Engineer: Which surface of the target does this nanobody cover?

Analyst: A patch of helix, loop and strand toward the C-terminal end of a bacterial Fido domain-containing protein. All structures and outcomes here are computed predictions, untested by experiment.

Engineer: The target sequence is: MMRYLTVEEVILIHEYVLQLYGGVPGIRSIALLESAVHRPVTSFGGSDLYLSVFDKSASLIHAIIKNHPFVDGNKRTAIVSGIVFLRMNKYKLVVSEKRLIKLALDIADSEISLDDLSEFLKSYSVFK

The starting nanobody is: EVQLVESGGGLVQAGGSLRLSCVASGITFNNHGMAWYRQPPGNERDWVATIADDDPEYADSVKGRFTVSRDNAKNTLYLQMNSLEPEDTATYYCWDNKNEIWGQGTLVTVSS

Backbone model:
């Protein structure tokens, strides 16, 4: 059974990110936040657009970064949200913080595709 | 029909070194993720190291002592294990992330 993050859970993650790293609080657009958080369950014709746990985690990370729903802390919130999503679904991401920050920057700059992100997550996730 | 075969395990004294090999058949290596895991006696299987796109990551317990690498031309994944400790005693397994297949394992025993 796939577990999904709620909008409220992502807001809590954002608050945690600000507590650790600083930044200006606030939601810039609740509509863009809702759109990003619900991206993993997007479907066409009754079929999910994102099938694997890694596709779904990648879609969540990508959407939060691109939609920019918070005033500050969007990249870190996206990364932590993706990690929490994987963990809720029995996967631990085993990548250094330095590499995660670079990944977020590359997503923001359109240097990697959603498929590339999904493959990265699959390559560095361990079950359990 | 993908198969992974580990070799290079054995008995070694603390402080010693071993190099494990994992030879793949039925696939051609590319840059997809491959990993080493280990299972200490009586314990669960633990992640050791992963490599994808020639970018390695290591468990904290082995960082600085172990090096994962691969030779795509030989379809072989390596684990160089230096400064071995008795706590490194385990059966070591190769994992191919793309095909989701395990090797058979190779036993490493580190004596004090």
């Amino acid at each position: 059974m796939m577990r999904y993050l709620t909008v409220e859970e992502v807001i809590l993650i954002h608050e945690y990110v600000l507590q650790l790293y600083g930044g200006v609080p606030g939601i810039r657009s609740i509509a863009l936040l809702e759109s990003a958080v619900h991206r993993p369950v997007t479907s066409f014709g009754g079929s999910d657009l994102y099938l694997s746990v890694f596709d779904k985690s990648a879609s969540l990370i990508h959407a939060i970064i691109k939609n920019h729903p918070f005033v500050d802390g969007n990249k870190r919130t996206a990364i932590v949200s993706g990690i929490v999503f994987l963990r809720m679904n029995k996967y631990k991401l085993v990548v250094s913080e330095k590499r995660l920050i670079k990944l977020a920057l590359d997503i923001a700059d359109s240097e990697i595709s959603l498929d590339d992100l999904s493959e990265f997550l699959k390559s560095y996730s361990v079950f359990k | 029909e993908v198969q992974l075969v580990e070799s290079g395990g054995g008995l070694v004294q603390a402080g010693g070194s071993l190099r494990l090999s994992c030879v793949a058949s039925g696939i051609t290596f590319n840059n997809h993720g491959m990993a080493w895991y280990r299972q200490p006696p009586g314990n669960e299987r633990d992640w050791v190291a992963t490599i994808a796109d020639d970018d390695p990551e290591y468990a904290d317990s082995v960082k600085g002592r172990f090096t994962v690498s691969r030779d795509n031309a030989k379809n072989t994944l390596y684990l160089q294990m230096n400064s071995l400790e008795p706590e490194d005693t385990a059966t070591y397994y190769c994992w191919d992330n793309k095909n989701e297949i395990w090797g058979q394992g190779t036993l490493v025993t580190v004596s004090s």

With each chain numbered sequentially, rather than by an antibody scheme, what touches what?

Analyst: The binder's framework residues Tyr37 and Trp47 rest on target Val126, with Trp47 also reaching Val94. In CDR2, Thr50, Ala52, Asp55 and Glu57 surround target Tyr124, and both acids pair with target Arg99. In CDR3, Asn97 and Glu100 hold target Lys122. Each mutant is compared with its parent, the best design up to that point.

Engineer: Does N97D/E100K give better predicted affinity than the parent has?

Analyst: No, poorer. The binder's Asn97 hydrogen-bonds to the backbone of target Lys122, and Glu100 forms a salt bridge with its side chain. The mutant has no reliable pose. A lysine facing a lysine may be repelled, but the two replacements aren't separated.

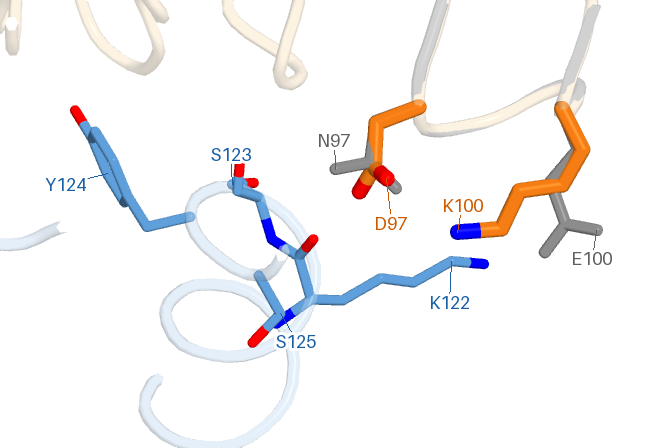
N97D/E100K laid onto the parent's pose near target Lys122 and Ser123, with old side chains gray, new ones orange and target residues blue. These views use one predicted model apiece and draw its polar contacts as dashes; only those that persist from model to model count as bonds in the text.

Engineer: Would T50W/E57W be expected to bind less well than the parent?

Analyst: Yes, less well. Binder Thr50 and Glu57 both lie against target Tyr124, and Glu57 also bonds to Arg99 and the Ser96 backbone. Two tryptophans may be too bulky there, and no dependable pose emerges.

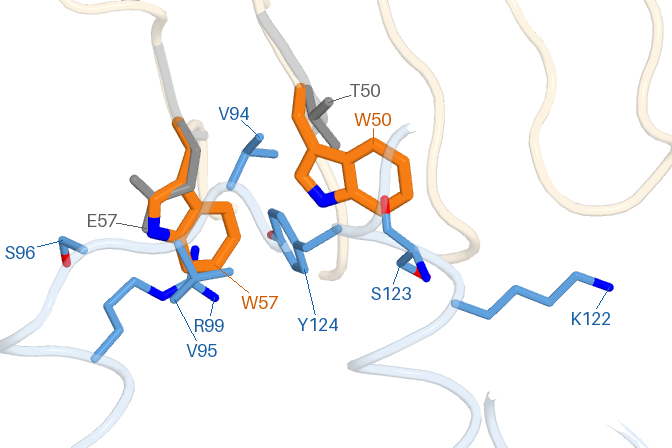
T50W/E57W laid onto the parent's pose near target Val95, Arg99 and Tyr124.

Engineer: Is predicted binding better after P56V/E57T/N97I, or not?

Analyst: It's worse, with the docking uncertain. Binder Pro56 has no lasting contact but may shape CDR2. The other replacements remove an acid paired with target Arg99 and an amide bonded to Lys122, so any of them could contribute.

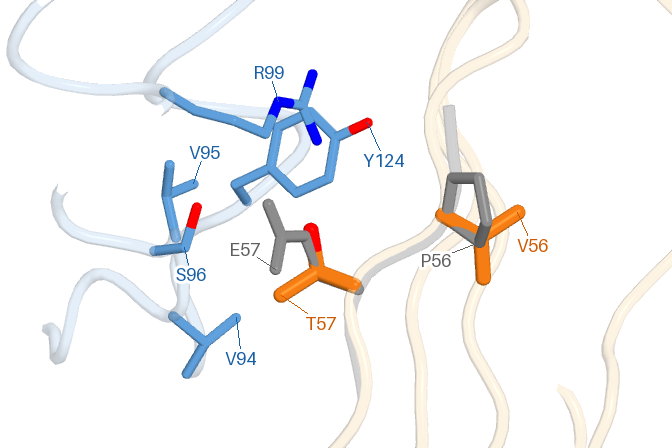
E57T and P56V laid onto the parent's pose near target Val95, Arg99 and Tyr124.

Engineer: Would H32K/D55E be a step backward?

Analyst: No, a predicted step forward, and it becomes the parent. In CDR1, Lys32 only grazes target Glu119, as histidine did. Binder Glu55 keeps contact with target Arg99 and a backbone hydrogen bond to Tyr124, but lacks the aspartate's salt bridge, while Glu57 loses its bond to target Ser96. These contacts don't explain the gain.

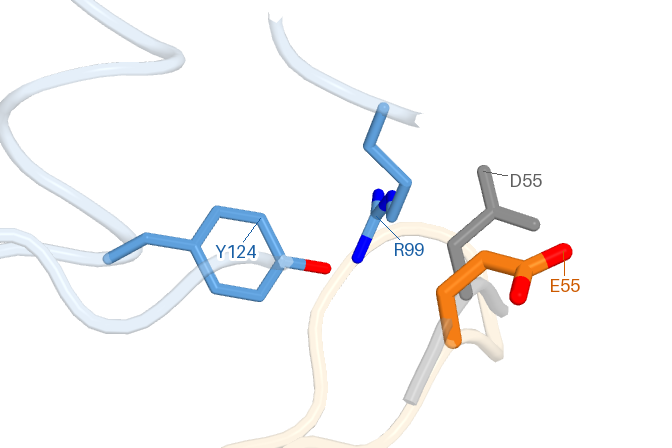
D55E beside target Arg99 and Tyr124.

Engineer: In which direction does G33Y/E55V push predicted binding?

Analyst: Sharply downward, with no credible pose. Binder Gly33 sits just at target Ser123, perhaps leaving no room for a ring. Valine at 55 also removes the negative charge beside target Arg99.

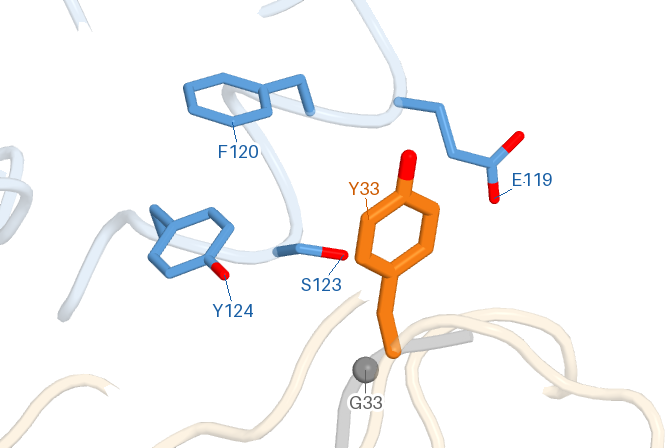
G33Y near target Glu119, Phe120, Ser123 and Tyr124.

Engineer: Can I order A52R/N97Y without worrying about losing binding?

Analyst: No, predicted binding drops steeply. Binder Ala52 nestles against target Tyr124 and bonds to it through the backbone, while Asn97 lies against Lys122. Much larger side chains could crowd either spot, and the mutant finds no settled pose.

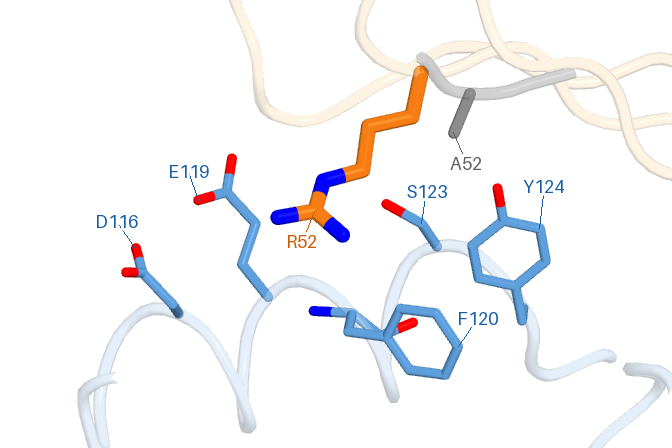
A52R near target Glu119, Ser123 and Tyr124.

Engineer: Does T50I/E57K improve on the parent's predicted affinity?

Analyst: No, it's about equal, though the pose shifts. Binder position 50 moves from target Tyr124 to Val94 and Val126, and Lys57 keeps only Val94, losing the Arg99 salt bridge. Binder Ala52 and Glu55 give up their bonds to Tyr124, but Asp53 engages both Arg99 and Tyr124, and Tyr37 bonds to the target's Phe127 backbone. The trades seem to cancel, and the parent stays.

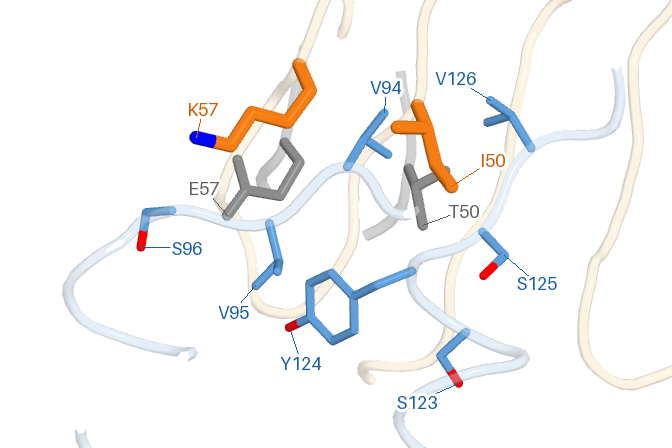
T50I/E57K near target Val94, Tyr124 and Val126.

Engineer: Would the K98D mutant be expected to bind less well?

Analyst: No, it should bind better, so Asp98 is carried forward. Neither residue at this CDR3 position holds a steady contact, and binder Glu100 stops packing against target Lys122. Swapping positive for negative charge in the loop facing that lysine might help, but no new contact shows it.

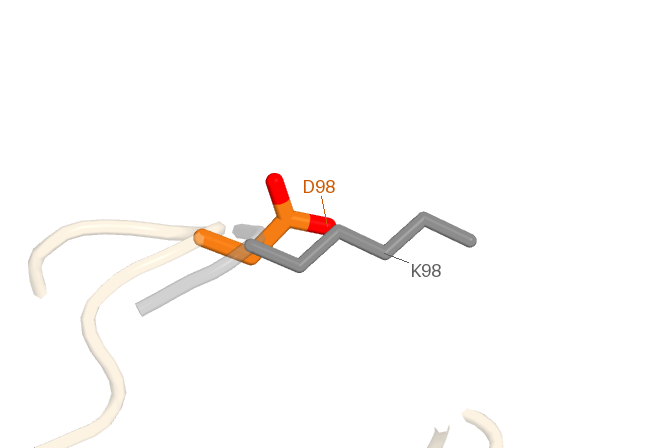
K98D, with no target residue close enough to draw.

Engineer: Is binding better after E57F/N97T, or not?

Analyst: It's predicted to be much worse, without a trustworthy pose. Binder Glu57 lies against target Val94, Val95 and Tyr124 and pairs with Arg99, while Asn97 bonds to the backbones of Lys122 and Ser123. Polar links are at stake in both places, so neither replacement can be singled out.

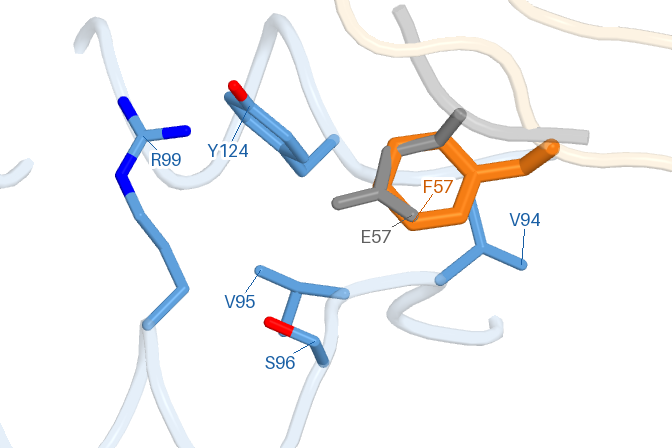
E57F near target Val94, Val95, Arg99 and Tyr124.

Engineer: Would W95Y/N97T be a step backward?

Analyst: No, the prediction is a step forward, and both replacements stay. Binder position 95 has no steady contact with either ring. Thr97 only brushes target Lys122 and Ser123, but binder Asp98 gains a backbone hydrogen bond to Lys122, perhaps taking over from the asparagine. So threonine is acceptable at 97, at least alongside Tyr95.

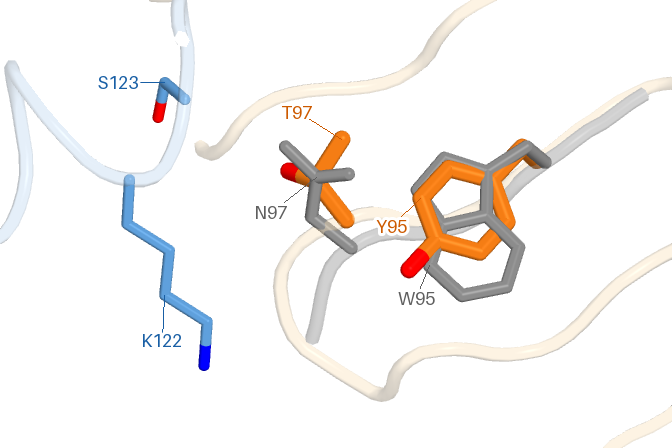
W95Y/N97T near target Lys122 and Ser123.

Engineer: Which way does A52V/E55D push binding?

Analyst: Far downward in the prediction, with no reliable pose. Binder Ala52 and Glu55 both make backbone hydrogen bonds with target Tyr124, and Glu55 leans on Arg99. Enlarging one while shortening the other may upset the fit of CDR2.

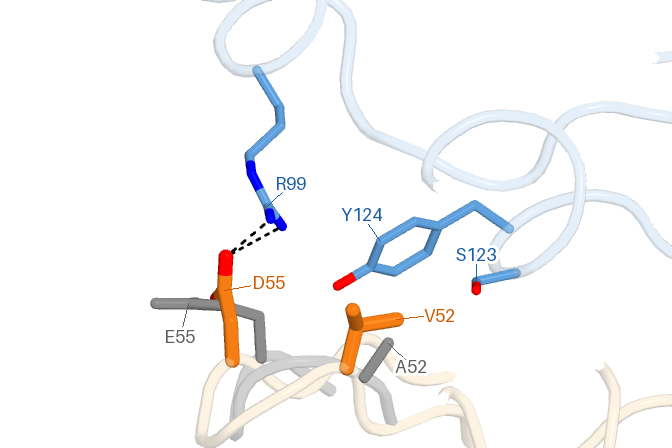
A52V/E55D near target Arg99, Ser123 and Tyr124.

Engineer: Can I order A52V alone without risking binding?

Analyst: No, a large drop is predicted, again without a settled pose. Valine is therefore enough to cause a loss in this parent. Its branched side chain probably doesn't fit the way alanine does against target Tyr124.

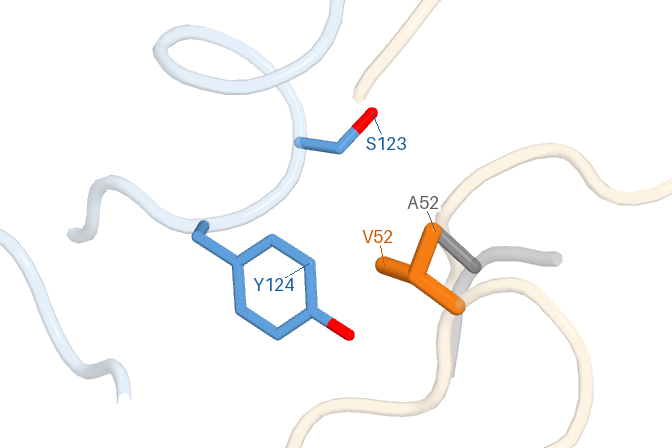
A52V beside target Ser123 and Tyr124.

Engineer: Does N31R/A52V/E57F give better predicted affinity than the parent?

Analyst: Yes, better, and it becomes the parent. Binder position 31 has no steady contact before or after. Val52 packs against target Ser123 and Tyr124, and Phe57 against Val94 and Tyr124. The binder loses the backbone bonds from 52 and 55 to Tyr124, Thr50's contact there, and the salt bridge from 57 to Arg99. In exchange, its Tyr37 packs against target Phe127 and bonds to that backbone, and Thr97 meets Ser123. Val52 and Phe57 each appeared in poorer mutants, so they may need each other, though Arg31 could also contribute.

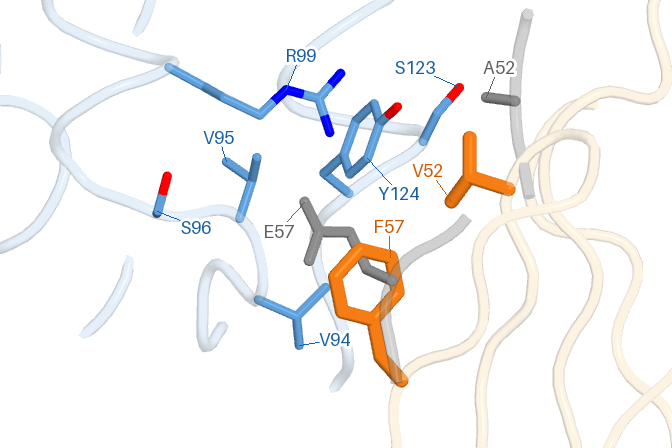
A52V and E57F near target Val94, Arg99, Ser123 and Tyr124.

Engineer: Would K32H/D98E be expected to bind less well?

Analyst: Yes, less well. Binder Lys32 grazes target Ser123, while histidine makes no steady contact. Glu98 keeps the backbone bond to target Lys122 but loses the aspartate's hydrogen bond to Ser123. Both replacements loosen contact with that serine, which may explain the drop.

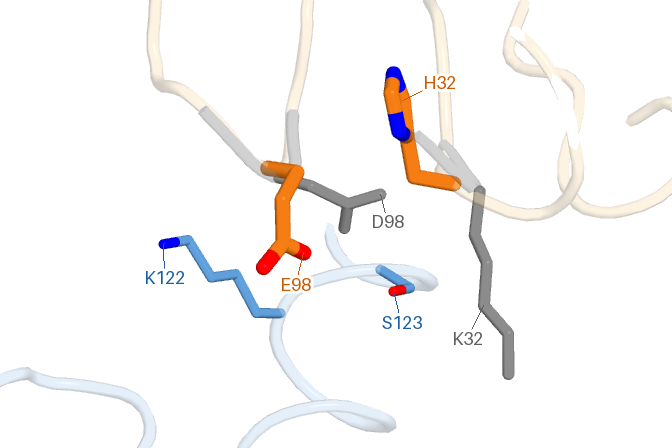
K32H/D98E near target Lys122 and Ser123.

Engineer: Is predicted binding better after F57M/D98W, or not?

Analyst: It's far worse. Binder Met57 touches target Val94 and Tyr124, as phenylalanine did. Trp98 keeps the backbone bond to Lys122 and packs against it and Glu119. Binder Lys32 even gains bonds to target Glu119 and Ser123, though positions 97 and 98 let go of that serine. Losing the ring at 57 or the charge at 98 may outweigh the additions, but the contacts don't settle it.

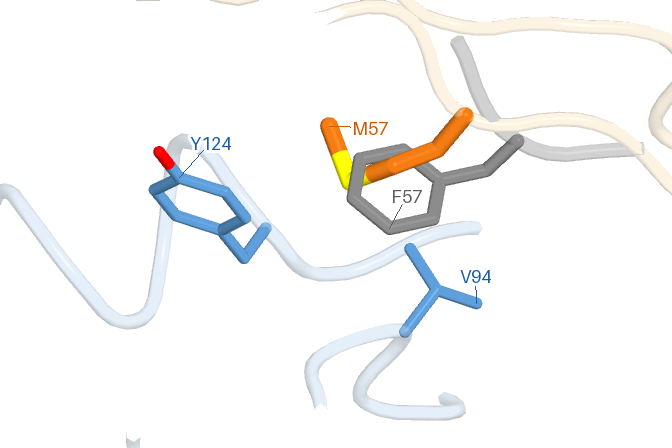
F57M beside target Val94 and Tyr124.

Engineer: Would E55Y be a step backward?

Analyst: Yes, predicted binding worsens greatly. In this parent, binder Glu55 forms a salt bridge with target Arg99, whereas tyrosine only skims Tyr124. As this is a single replacement, it is good evidence that the acid matters.

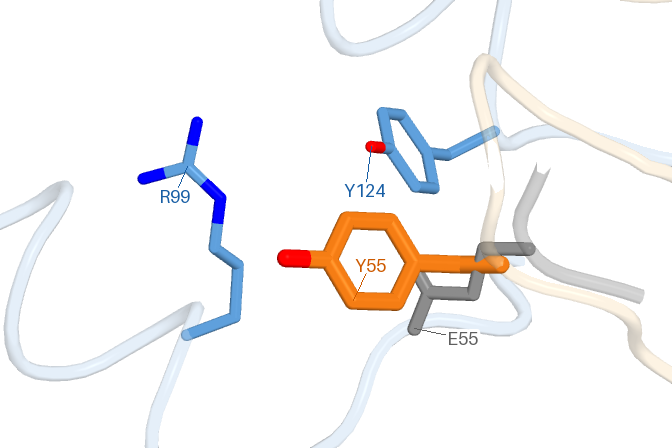
E55Y near target Arg99 and Tyr124.

Engineer: In which direction does M34Q push predicted binding?

Analyst: Upward, and Gln34 is kept. Neither residue at this CDR1 position has a steady target contact. Nearby, binder Lys32 gains a salt bridge with target Glu119 and a backbone bond to Ser123, while Thr97 and Asp98 release that serine. The effect is presumably indirect. Those Lys32 bonds also appeared with F57M/D98W, so they don't guarantee a gain.

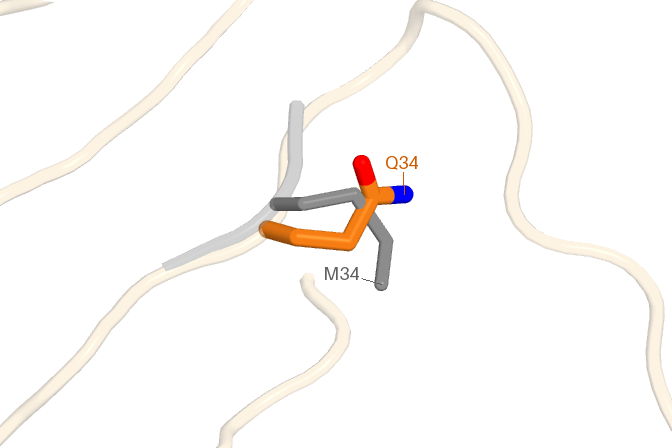
M34Q, with no target residue near enough to be shown.

Engineer: Can I order K32T/F57I/T97L without worrying about losing binding?

Analyst: No, predicted binding falls a long way, and the pose is uncertain. The binder gives up Lys32's charge opposite target Glu119, Phe57's ring against Val94 and Tyr124, and the small Thr97 against Lys122. Their shares in the loss can't be separated.

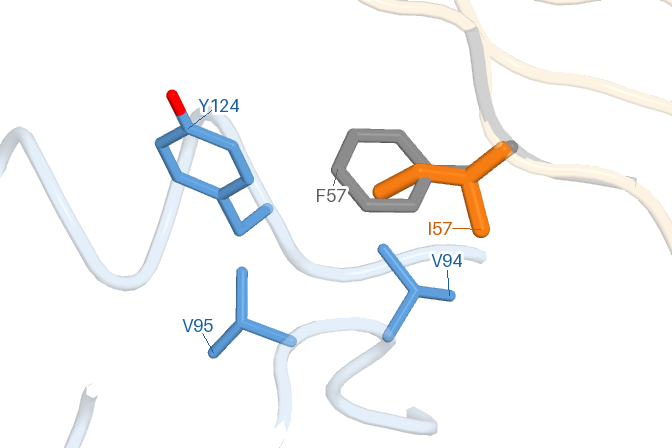
F57I laid onto the parent's pose near target Val94, Val95 and Tyr124.

Engineer: Does V52A/F57E give better predicted affinity?

Analyst: No, far poorer. Restoring these starting residues brings back the backbone bonds from binder positions 52 and 55 to target Tyr124, Thr50's packing there, and Glu57's salt bridge with Arg99. But binder Tyr37, Tyr95 and Trp102 all stop packing against target Phe127. Arg31 is still present, so the Val52 and Phe57 pair matters, probably by seating the binder where those rings can reach Phe127.

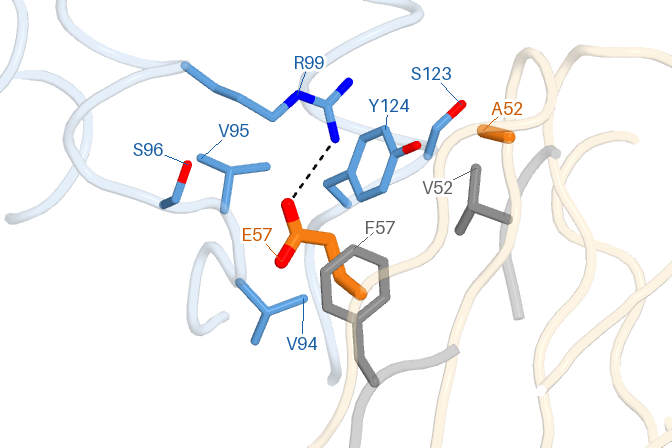
V52A/F57E near target Val94, Arg99, Ser123 and Tyr124.

Engineer: Which design is best overall?

Analyst: The one carrying N31R/H32K/M34Q/A52V/D55E/E57F/W95Y/N97T/K98D. It is predicted to bind far better than the start, with a confidently modelled interface.

Its sequence is: EVQLVESGGGLVQAGGSLRLSCVASGITFNRKGQAWYRQPPGNERDWVATIVDDEPFYADSVKGRFTVSRDNAKNTLYLQMNSLEPEDTATYYCYDTDNEIWGQGTLVTVSS

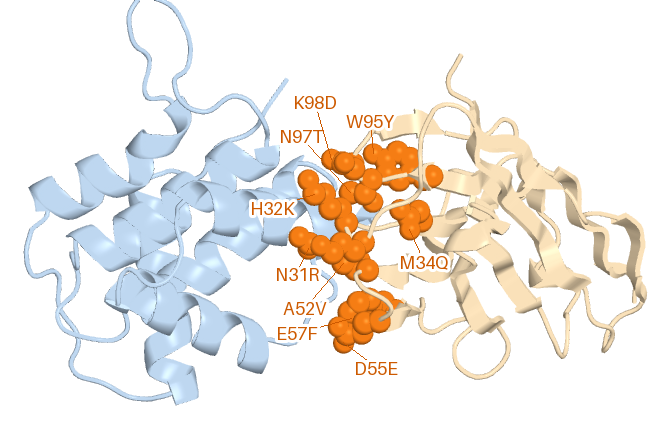
The whole final complex, with the target pale blue, the binder pale orange and side chains that differ from the start as orange spheres.

Engineer: So what does this target want from a binder?

Analyst: The predictions favor hydrophobic packing bordered by matched charges. Binder Val52 and Phe57 work as a pair around target Tyr124, Trp47 covers target Val94 and Val126, and the aromatic Tyr37, Tyr95 and Trp102 gather around target Phe127.

At the edges, they favor glutamate at binder position 55 for target Arg99, lysine at 32 for Glu119, and glutamate at 100 for Lys122. A small Thr97 and the backbone of Asp98 also hold that lysine, and glutamine at 34 helps without steady contact.

They disfavor losing the acid at 55, or introducing Val52 into a CDR2 that still has Glu57. Very bulky residues at 33, 50, 52, 97 or 98 also look risky, though each appears only with other replacements. Extra hydrogen bonds and salt bridges are not worth pursuing at the expense of the packing around target Phe127.